# Tuning a nanobody against the BTB domain of human ABTB1

The starting design is a nanobody that sits with all three of its binding loops (CDRs) against the BTB domain of human ankyrin repeat and BTB/POZ domain-containing protein 1.

Target sequence: SDVVFVVHGKPFRVHRCVLGARSAYFANMLDTKWKGKSVVVLRHPLINPVAFGALLQYLYTGRLDIGV

Starting nanobody: QVQLVESGGGLVQAGASLRLSCAASGSYDDDDLRFMGWYRQAPGKQRELVAAIIVNYGIPNYADSVKGRFTISRDRAKNMVYLQMNSLKPEDTAVYYCNFLALGPYGDYDSWGQGTQVTVSS

Folding the sequences together gives this model.
């Protein structure tokens, strides 16, 4: 991994290229507000660890775990 | 700016079902991370998240108190989000507010509906 997202205190170790390839939002943010950062802290209530984990599953595999 | 129109609230008996609808209109950046969902507020309580969906990908999230009973879904073609509320309990009584949230590199934007009353009698 090359970046850590800390979401409501829970760390997620991820790769910039994976997030940016399938999400315009992450591509834009990694090129602007998060450019050069190795740690990104997310505090928004709707970006909680469960939602973020499901998003990452989708961005990495193209599939979503329906049980989340 | 996004405008929200809610519908589907009402008075029902415990155990019944209701379906809330929220229509979004207006403009937003397609590249933003976008959420739609419902919060609720009962008298004397703080507003709490009920369910939300990441509009970009259809990824749902639920409060523990409604898991297994409520289902959030989207219709991308109609810019609609639905909350199917099954097995309703008196404690689900509240004003339900639709919420739209867009997160982007140049700022965040949110919008709220005016609310729809859901009342569940025992």
């Amino acid at each position: 991994s090359d970046v850590v997202f800390v979401v409501h205190g829970k760390p997620f170790r991820v790769h910039r290229c994976v997030l940016g390839a399938r999400s315009a939002y992450f591509a834009n943010m990694l090129d602007t507000k998060w450019k050069g950062k190795s740690v990104v802290v997310l505090r928004h209530p709707l970006i909680n660890p469960v939602a973020f984990g499901a998003l990452l599953q989708y961005l990495y595999t193209g599939r979503l775990d329906i049980g989340v | 700016q996004v405008q929200l129109v809610e519908s589907g609230g009402g008075l029902v008996q415990a155990g019944a079902s209701l379906r809330l609808s929220c229509a979004a209109s207006g403009s937003y950046d397609d590249d933003d991370l976008r959420f739609m969902g419902w919060y609720r507020q009962a008298p004397g309580k703080q507003r709490e998240l009920v369910a939300a969906i990441i509009v970009n990908y259809g990824i749902p999230n639920y409060a523990d108190s409604v898991k297994g009973r409520f289902t959030i879904s989207r219709d991308r073609a109609k810019n609609m989000v639905y909350l199917q509320m099954n097995s309703l309990k008196p404690e689900d009584t509240a004003v339900y507010y639709c919420n739209f949230l867009a997160l982007g590199p140049y700022g965040d934007y949110d919008s709220w509906g005016q609310g729809t009353q859901v009342t569940v009698s025992s």

Numbering runs sequentially along each chain and follows no antibody scheme. In CDR1, D31 lies against target A24 and shares a backbone hydrogen bond with target Y25, while L33 meets Y25 and F35 covers target L46 and I47. In CDR2, Y57 and I59 rest on target A54, L55, Y58 and L64, and Y57 hydrogen-bonds to target S23. In CDR3, L101 reaches target H44, L103 target Y25 and I47, and P105 target M29.

All structures and binding effects here are a model's presumably reasonable guesses, not measurements. Each design is made from the best so far, called the parent.

## 1. N99R

N99, in the binder's CDR3, has no lasting contact with the target. What happens when N99R puts a long, positively charged side chain there?

Result: The design is a poorer predicted binder, and the parent stays. R99 reaches target L46, as does binder L101, but placing a charge beside a leucine may cost more than the contact returns.

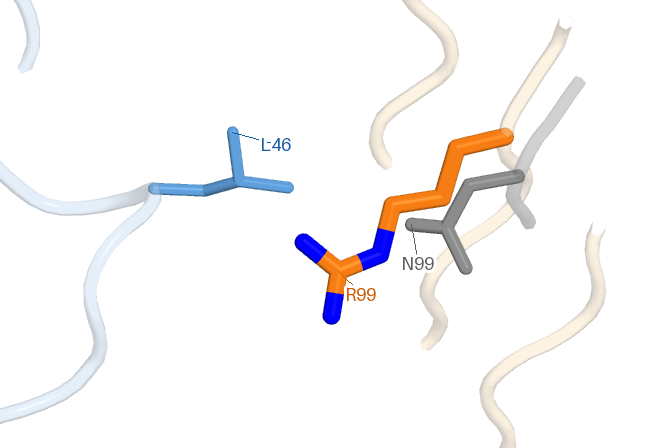
N99R beside target L46, with the old side chain in gray, the new one in orange and the target's residues in blue. Only one of the repeated predictions is pictured each time, with dashes for its possible hydrogen bonds; a bond that most other predictions lack is treated as absent in the text.

## 2. D108E

D108 in CDR3 also lacks a steady partner. Does it matter if D108E extends its negative charge by one carbon?

Result: Predicted binding is about the same, so the mutation is not kept. E108 grazes target H44, while binder L103 loses target Y25 and I47. Either acid seems acceptable here.

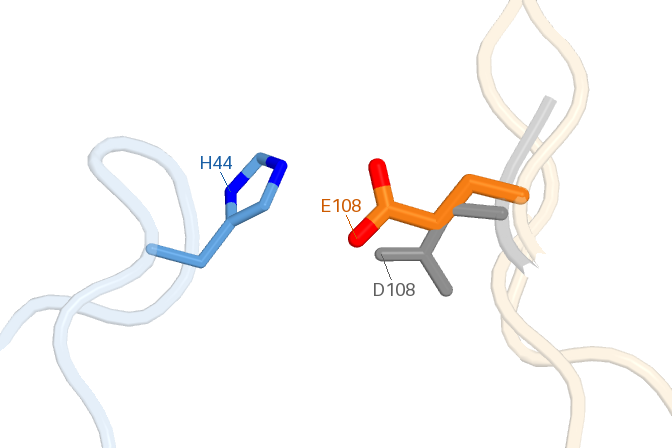
D108E with target H44.

## 3. G104F

G104 in CDR3 only brushes target Y25, M29 and K33. How does the design fare with the aromatic ring of G104F?

Result: This gives a poorer predicted binder and is dropped. The ring merely skims Y25 and M29, although binder L101 gains target L46 and binder Y106 gains target T32. The loop may need glycine's backbone freedom.

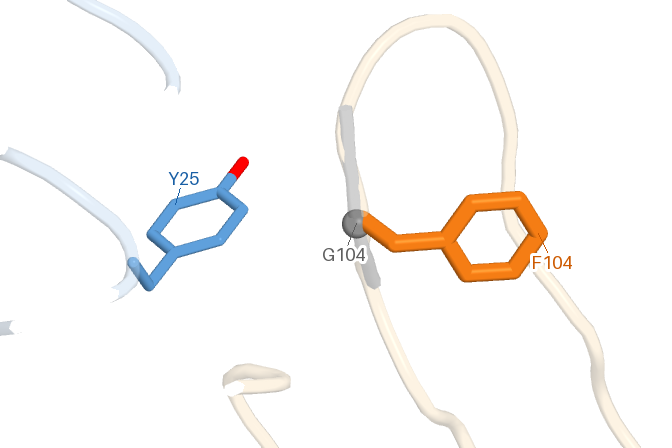
G104F with target Y25.

## 4. P60I

P60 in CDR2 makes no consistent target contact. What comes of P60I, which trades its rigid ring for a branched hydrophobic side chain?

Result: Predicted binding is poorer, so proline stays. I60 hardly reaches target I66, and binder Y39 and L101 settle against target L46. Proline may help shape the loop that presents its neighbour I59.

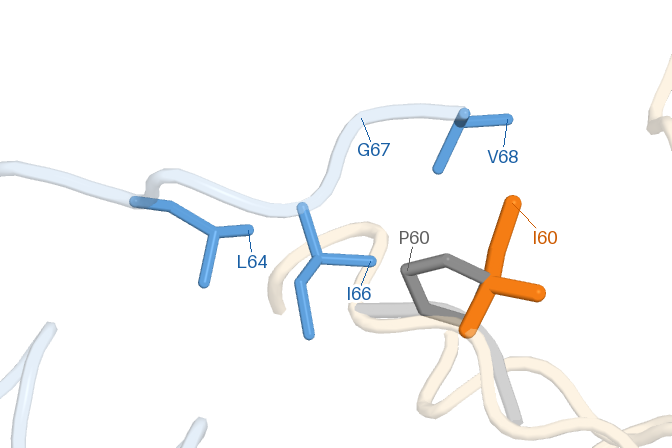
P60I near target L64, I66, G67 and V68.

## 5. A52P

The small A52 in CDR2 lightly touches target L46. What does A52P do at this spot?

Result: It makes a far poorer predicted binder and is discarded. P52 presses on L46, and binder N61 gains a hydrogen bond to target N48. Despite these contacts, proline's extra bulk and missing backbone NH may distort the base of the loop.

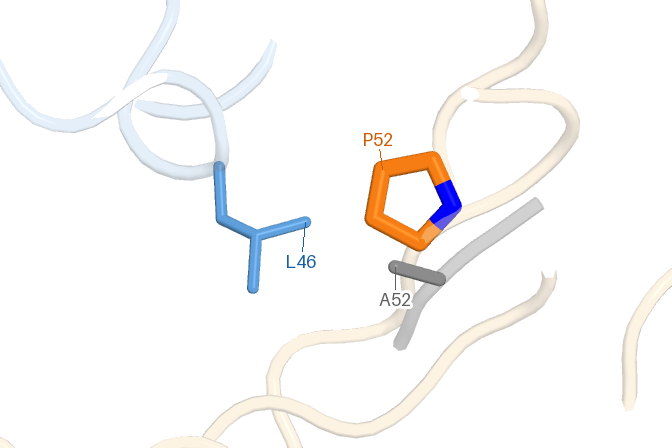
A52P beside target L46.

## 6. I59V

I59 in CDR2 sits on the hydrophobic patch of target A54, L55 and L64. How does the patch respond to I59V, one carbon smaller?

Result: The valine design is a poorer predicted binder, and isoleucine remains. V59 keeps the same partners, and binder I54, N61 and L101 even add contacts, so the contacts do not explain the loss. Valine may simply fill the space less snugly.

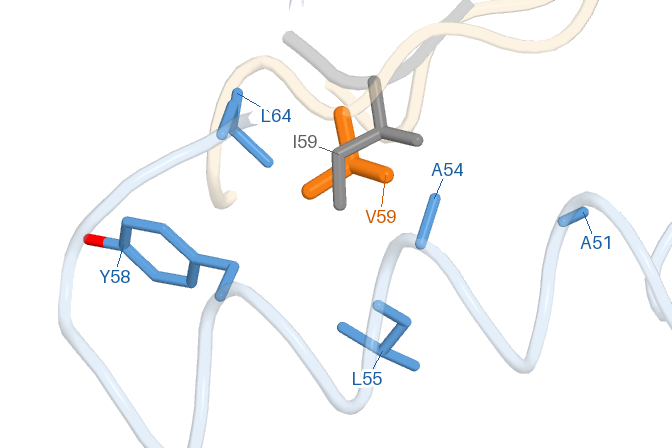
I59V among target A51, A54, L55, Y58 and L64.

## 7. L33M

L33 in CDR1 leans on target Y25. What changes when L33M supplies a longer, unbranched hydrophobic side chain?

Result: The design is a better predicted binder and becomes the parent. M33 keeps Y25 and also reaches target I47 and L55, suggesting that its flexibility lets it fit between these nonpolar side chains. Nearby, binder D32 forms hydrogen bonds to target S23 and the A24 backbone, while binder D31 and Y57 lose theirs.

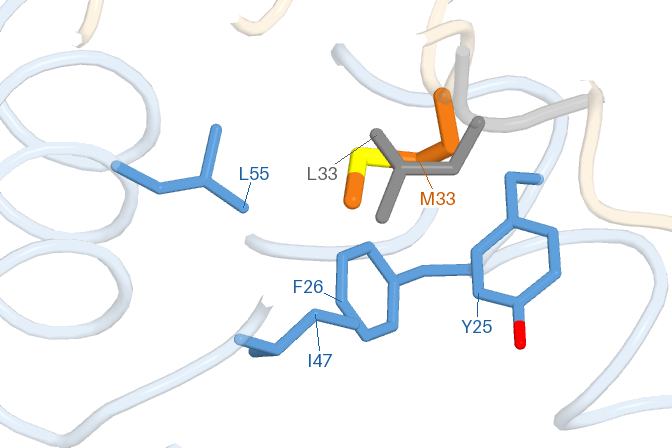
L33M among target Y25, F26, I47 and L55.

## 8. I59Y

Binder I59 now contacts target A51 as well as A54, L55 and L64. What follows from I59Y, which introduces a large ring with a polar tip?

Result: Predicted binding is poorer, and the parent stands. Y59 keeps A54 and L64 but trades A51 and L55 for target V50 and I66. The nanobody shifts, and its D32 loses its hydrogen bonds. With valine also poorer, the patch appears matched to isoleucine's size and shape.

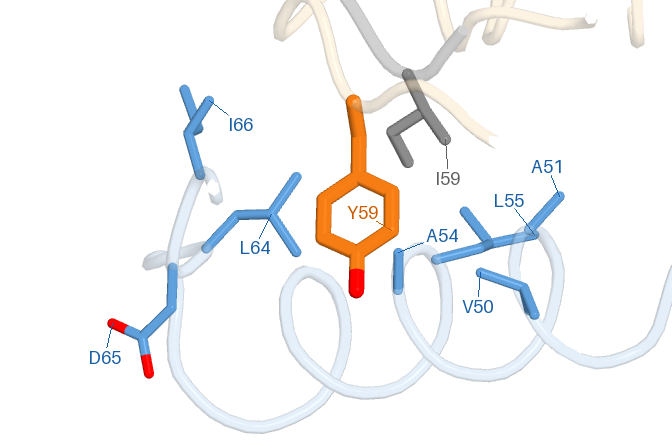
I59Y with target residues including V50, A54, L55, L64 and I66.

## 9. L103Y

In this parent, L103 of CDR3 rests against target Y25. Does an aromatic replacement, L103Y, make a difference?

Result: The two are comparable predicted binders, so leucine is retained. Y103 touches target H44 and I47 as well as Y25, and binder L101 gains target L46. The site seems to have room for a ring, but wider contact brings no evident benefit.

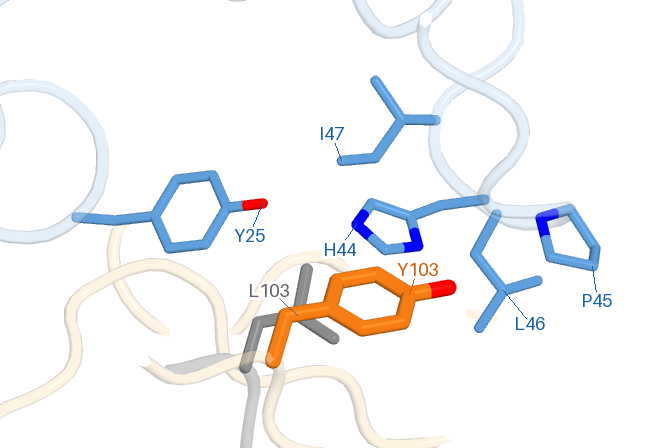
L103Y near target Y25, H44, P45, L46 and I47.

## 10. F35I

F35 in CDR1 covers target L46 and I47. How does F35I, still hydrophobic but smaller, compare?

Result: It is a poorer predicted binder and is set aside. I35 has the same partners, but contacts rearrange around it: binder D32 lets go of target S23 and A24, and binder Y57 regains S23. The flat ring probably covers the two aliphatic side chains more fully.

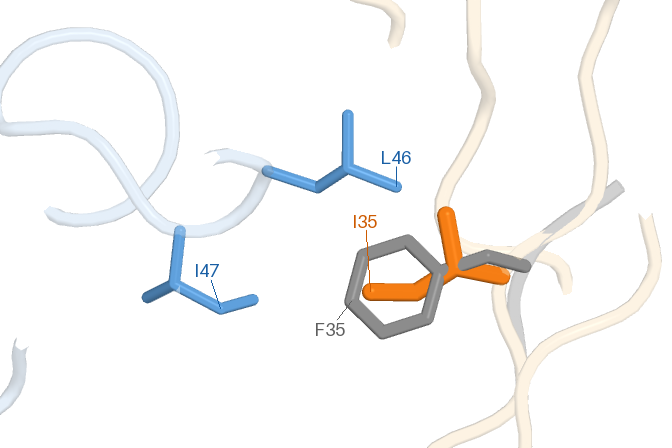
F35I against target L46 and I47.

## 11. D31V

D31 in CDR1 now has only a glancing contact with target A24. What is the effect of making it nonpolar with D31V?

Result: A far poorer predicted binder emerges, so aspartate stays. V31 finds no steady partner and the nanobody moves. Binder M33 loses target Y25, and binder L49 and A52 lose target L46, though other contacts form. The aspartate may support the loop's shape or prefer a watery location that suits valine badly.

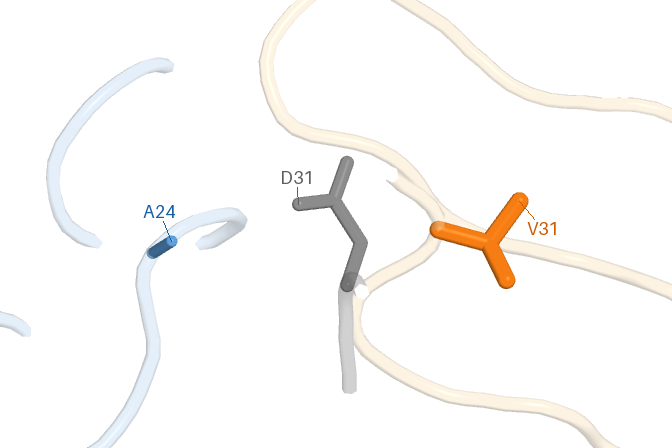
D31V with target A24.

## 12. N61T

N61 in CDR2 hydrogen-bonds to target N48. What happens when N61T exchanges its amide for a hydroxyl and a methyl group?

Result: This is a better predicted binder, and N61T joins L33M in the parent. T61 nestles against target N48 and A51, so a close fit may be worth more here than the hydrogen bond. In CDR3, L101 gains target H44 and P105 gains target M29, while binder D32 releases target S23 and A24.

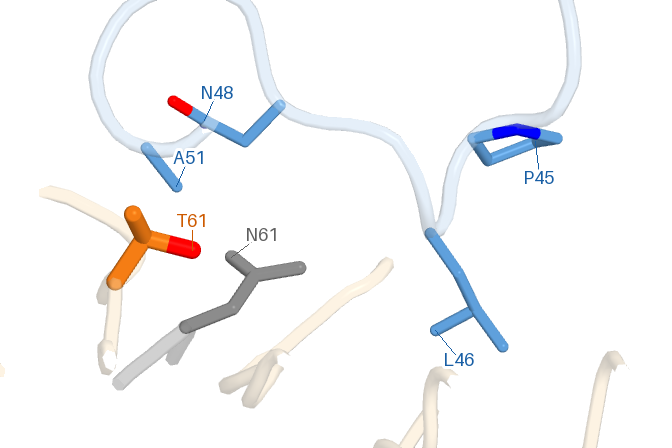
N61T near target P45, L46, N48 and A51.

## 13. L101S

L101 in CDR3 lies against target H44 and I47. How does the small, polar side chain of L101S do in its place?

Result: Predicted binding is essentially unchanged, and the parent is kept. S101 only grazes H44, but binder F35 picks up that histidine, binder T61 meets target L46 and binder L103 meets target Y25. These contacts may compensate for the missing leucine.

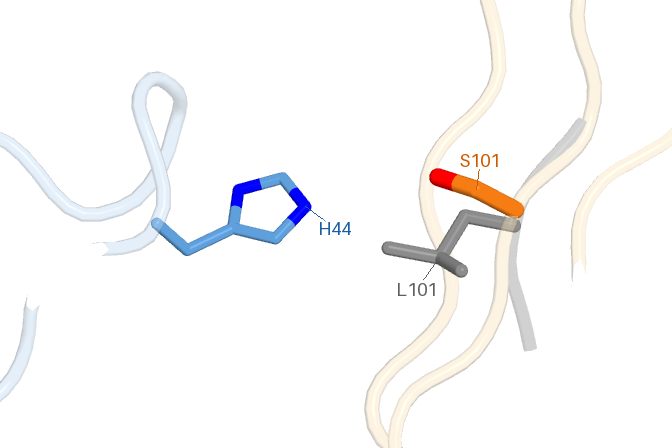
L101S beside target H44, with the old binder laid onto the new pose.

## 14. D108L

Binder D108 now forms a salt bridge with target K33. What does D108L, similar in shape but hydrophobic, bring?

Result: The design is a far poorer predicted binder and goes no further. L108 lies on target Y25 and the salt bridge is gone. Despite some new contacts, binder M33 loses Y25 and binder I59 loses target A51 and L55. Since glutamate is tolerated in an earlier parent, the negative charge is probably what matters.

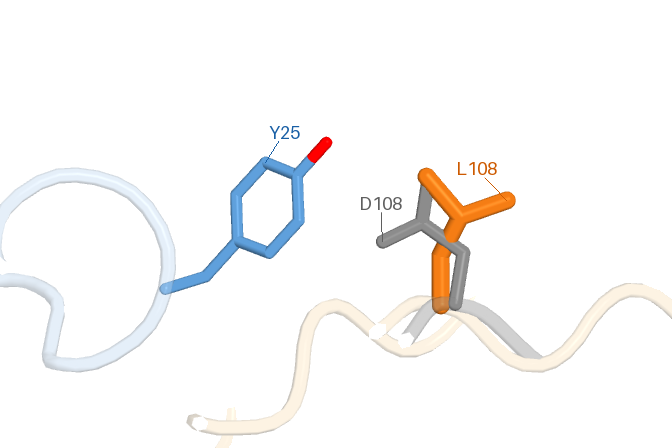
D108L beside target Y25, with the old binder laid onto the new pose.

## 15. A52F

Binder A52 is just within reach of target L46. What if A52F offers that leucine an aromatic ring?

Result: Predicted binding is far poorer, and alanine is retained. F52 does contact L46, but binder I59 loses target A51. Both proline and phenylalanine fare badly here, which suggests there is little room beyond a methyl group.

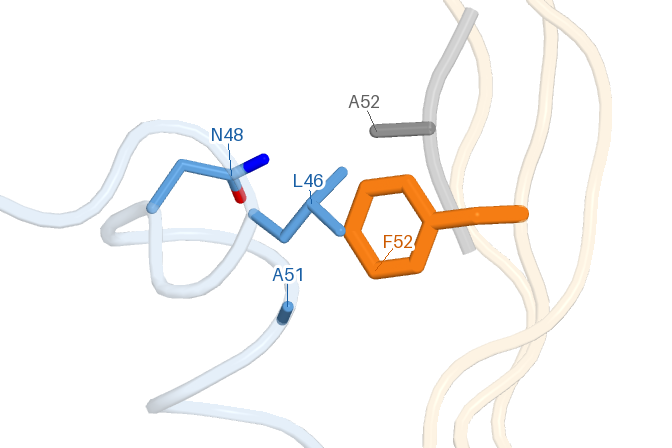
A52F near target L46, N48 and A51.

## 16. D32T

Binder D32, in a run of CDR1 aspartates, now just brushes target Y25. What does removing its charge with D32T do?

Result: The design is a better predicted binder, and the mutation is kept. The threonine also only brushes Y25, but binder D31 gains a hydrogen bond to target N28. The benefit may be indirect, with less crowding of negative charge letting the loop settle.

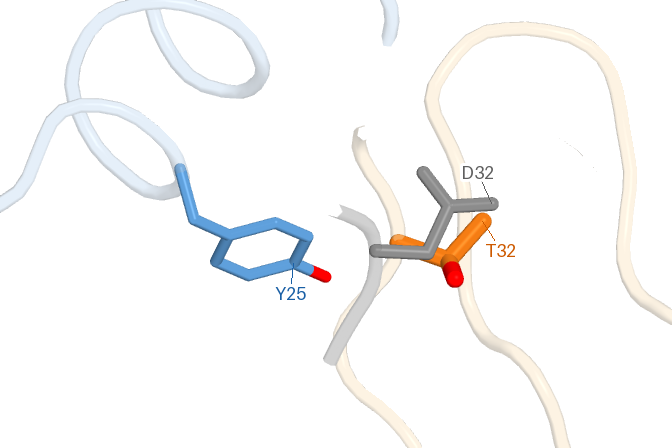
D32T with target Y25.

## What the predictions favor

The best design is D32T/L33M/N61T, a far better predicted binder than the start, with a confidently modelled interface.

Final nanobody: QVQLVESGGGLVQAGASLRLSCAASGSYDDDTMRFMGWYRQAPGKQRELVAAIIVNYGIPTYADSVKGRFTISRDRAKNMVYLQMNSLKPEDTAVYYCNFLALGPYGDYDSWGQGTQVTVSS

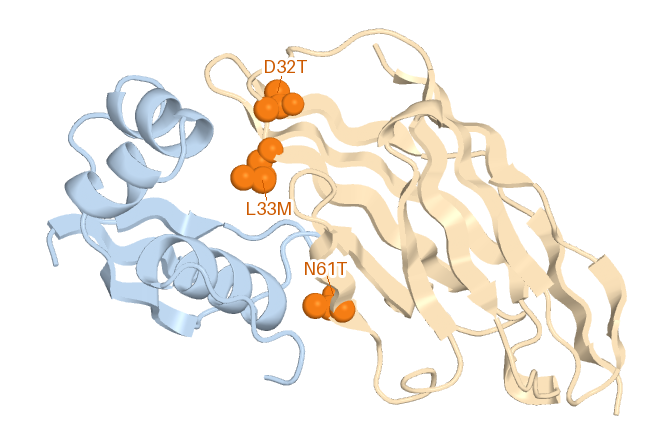
The whole final complex, with the target in pale blue, the binder in pale orange and the side chains that differ from the start as orange spheres.

The predictions favor a closely fitted hydrophobic centre. An aromatic F35 on the binder covers target L46 and I47, while binder I54, Y57 and I59 gather around target L55, with isoleucine preferred at 59 over valine or tyrosine. A flexible methionine suits binder position 33, against target Y25, and a compact threonine suits 61, against target N48 and A51.

Around that centre they favor well-placed polar groups: binder D108 pairs with target K33, binder D31 bonds to target N28 and binder D110 to target H44. Neutral threonine does better than aspartate at binder position 32, while 101 and 103 tolerate the changes tried.

On the binder, the predictions argue against enlarging A52, giving G104 a ring, replacing P60 with isoleucine, putting arginine at 99, or making D31 or D108 hydrophobic. Such mutations can add contacts and still lower predicted binding, so fit and loop shape appear to be better guides than added contact alone.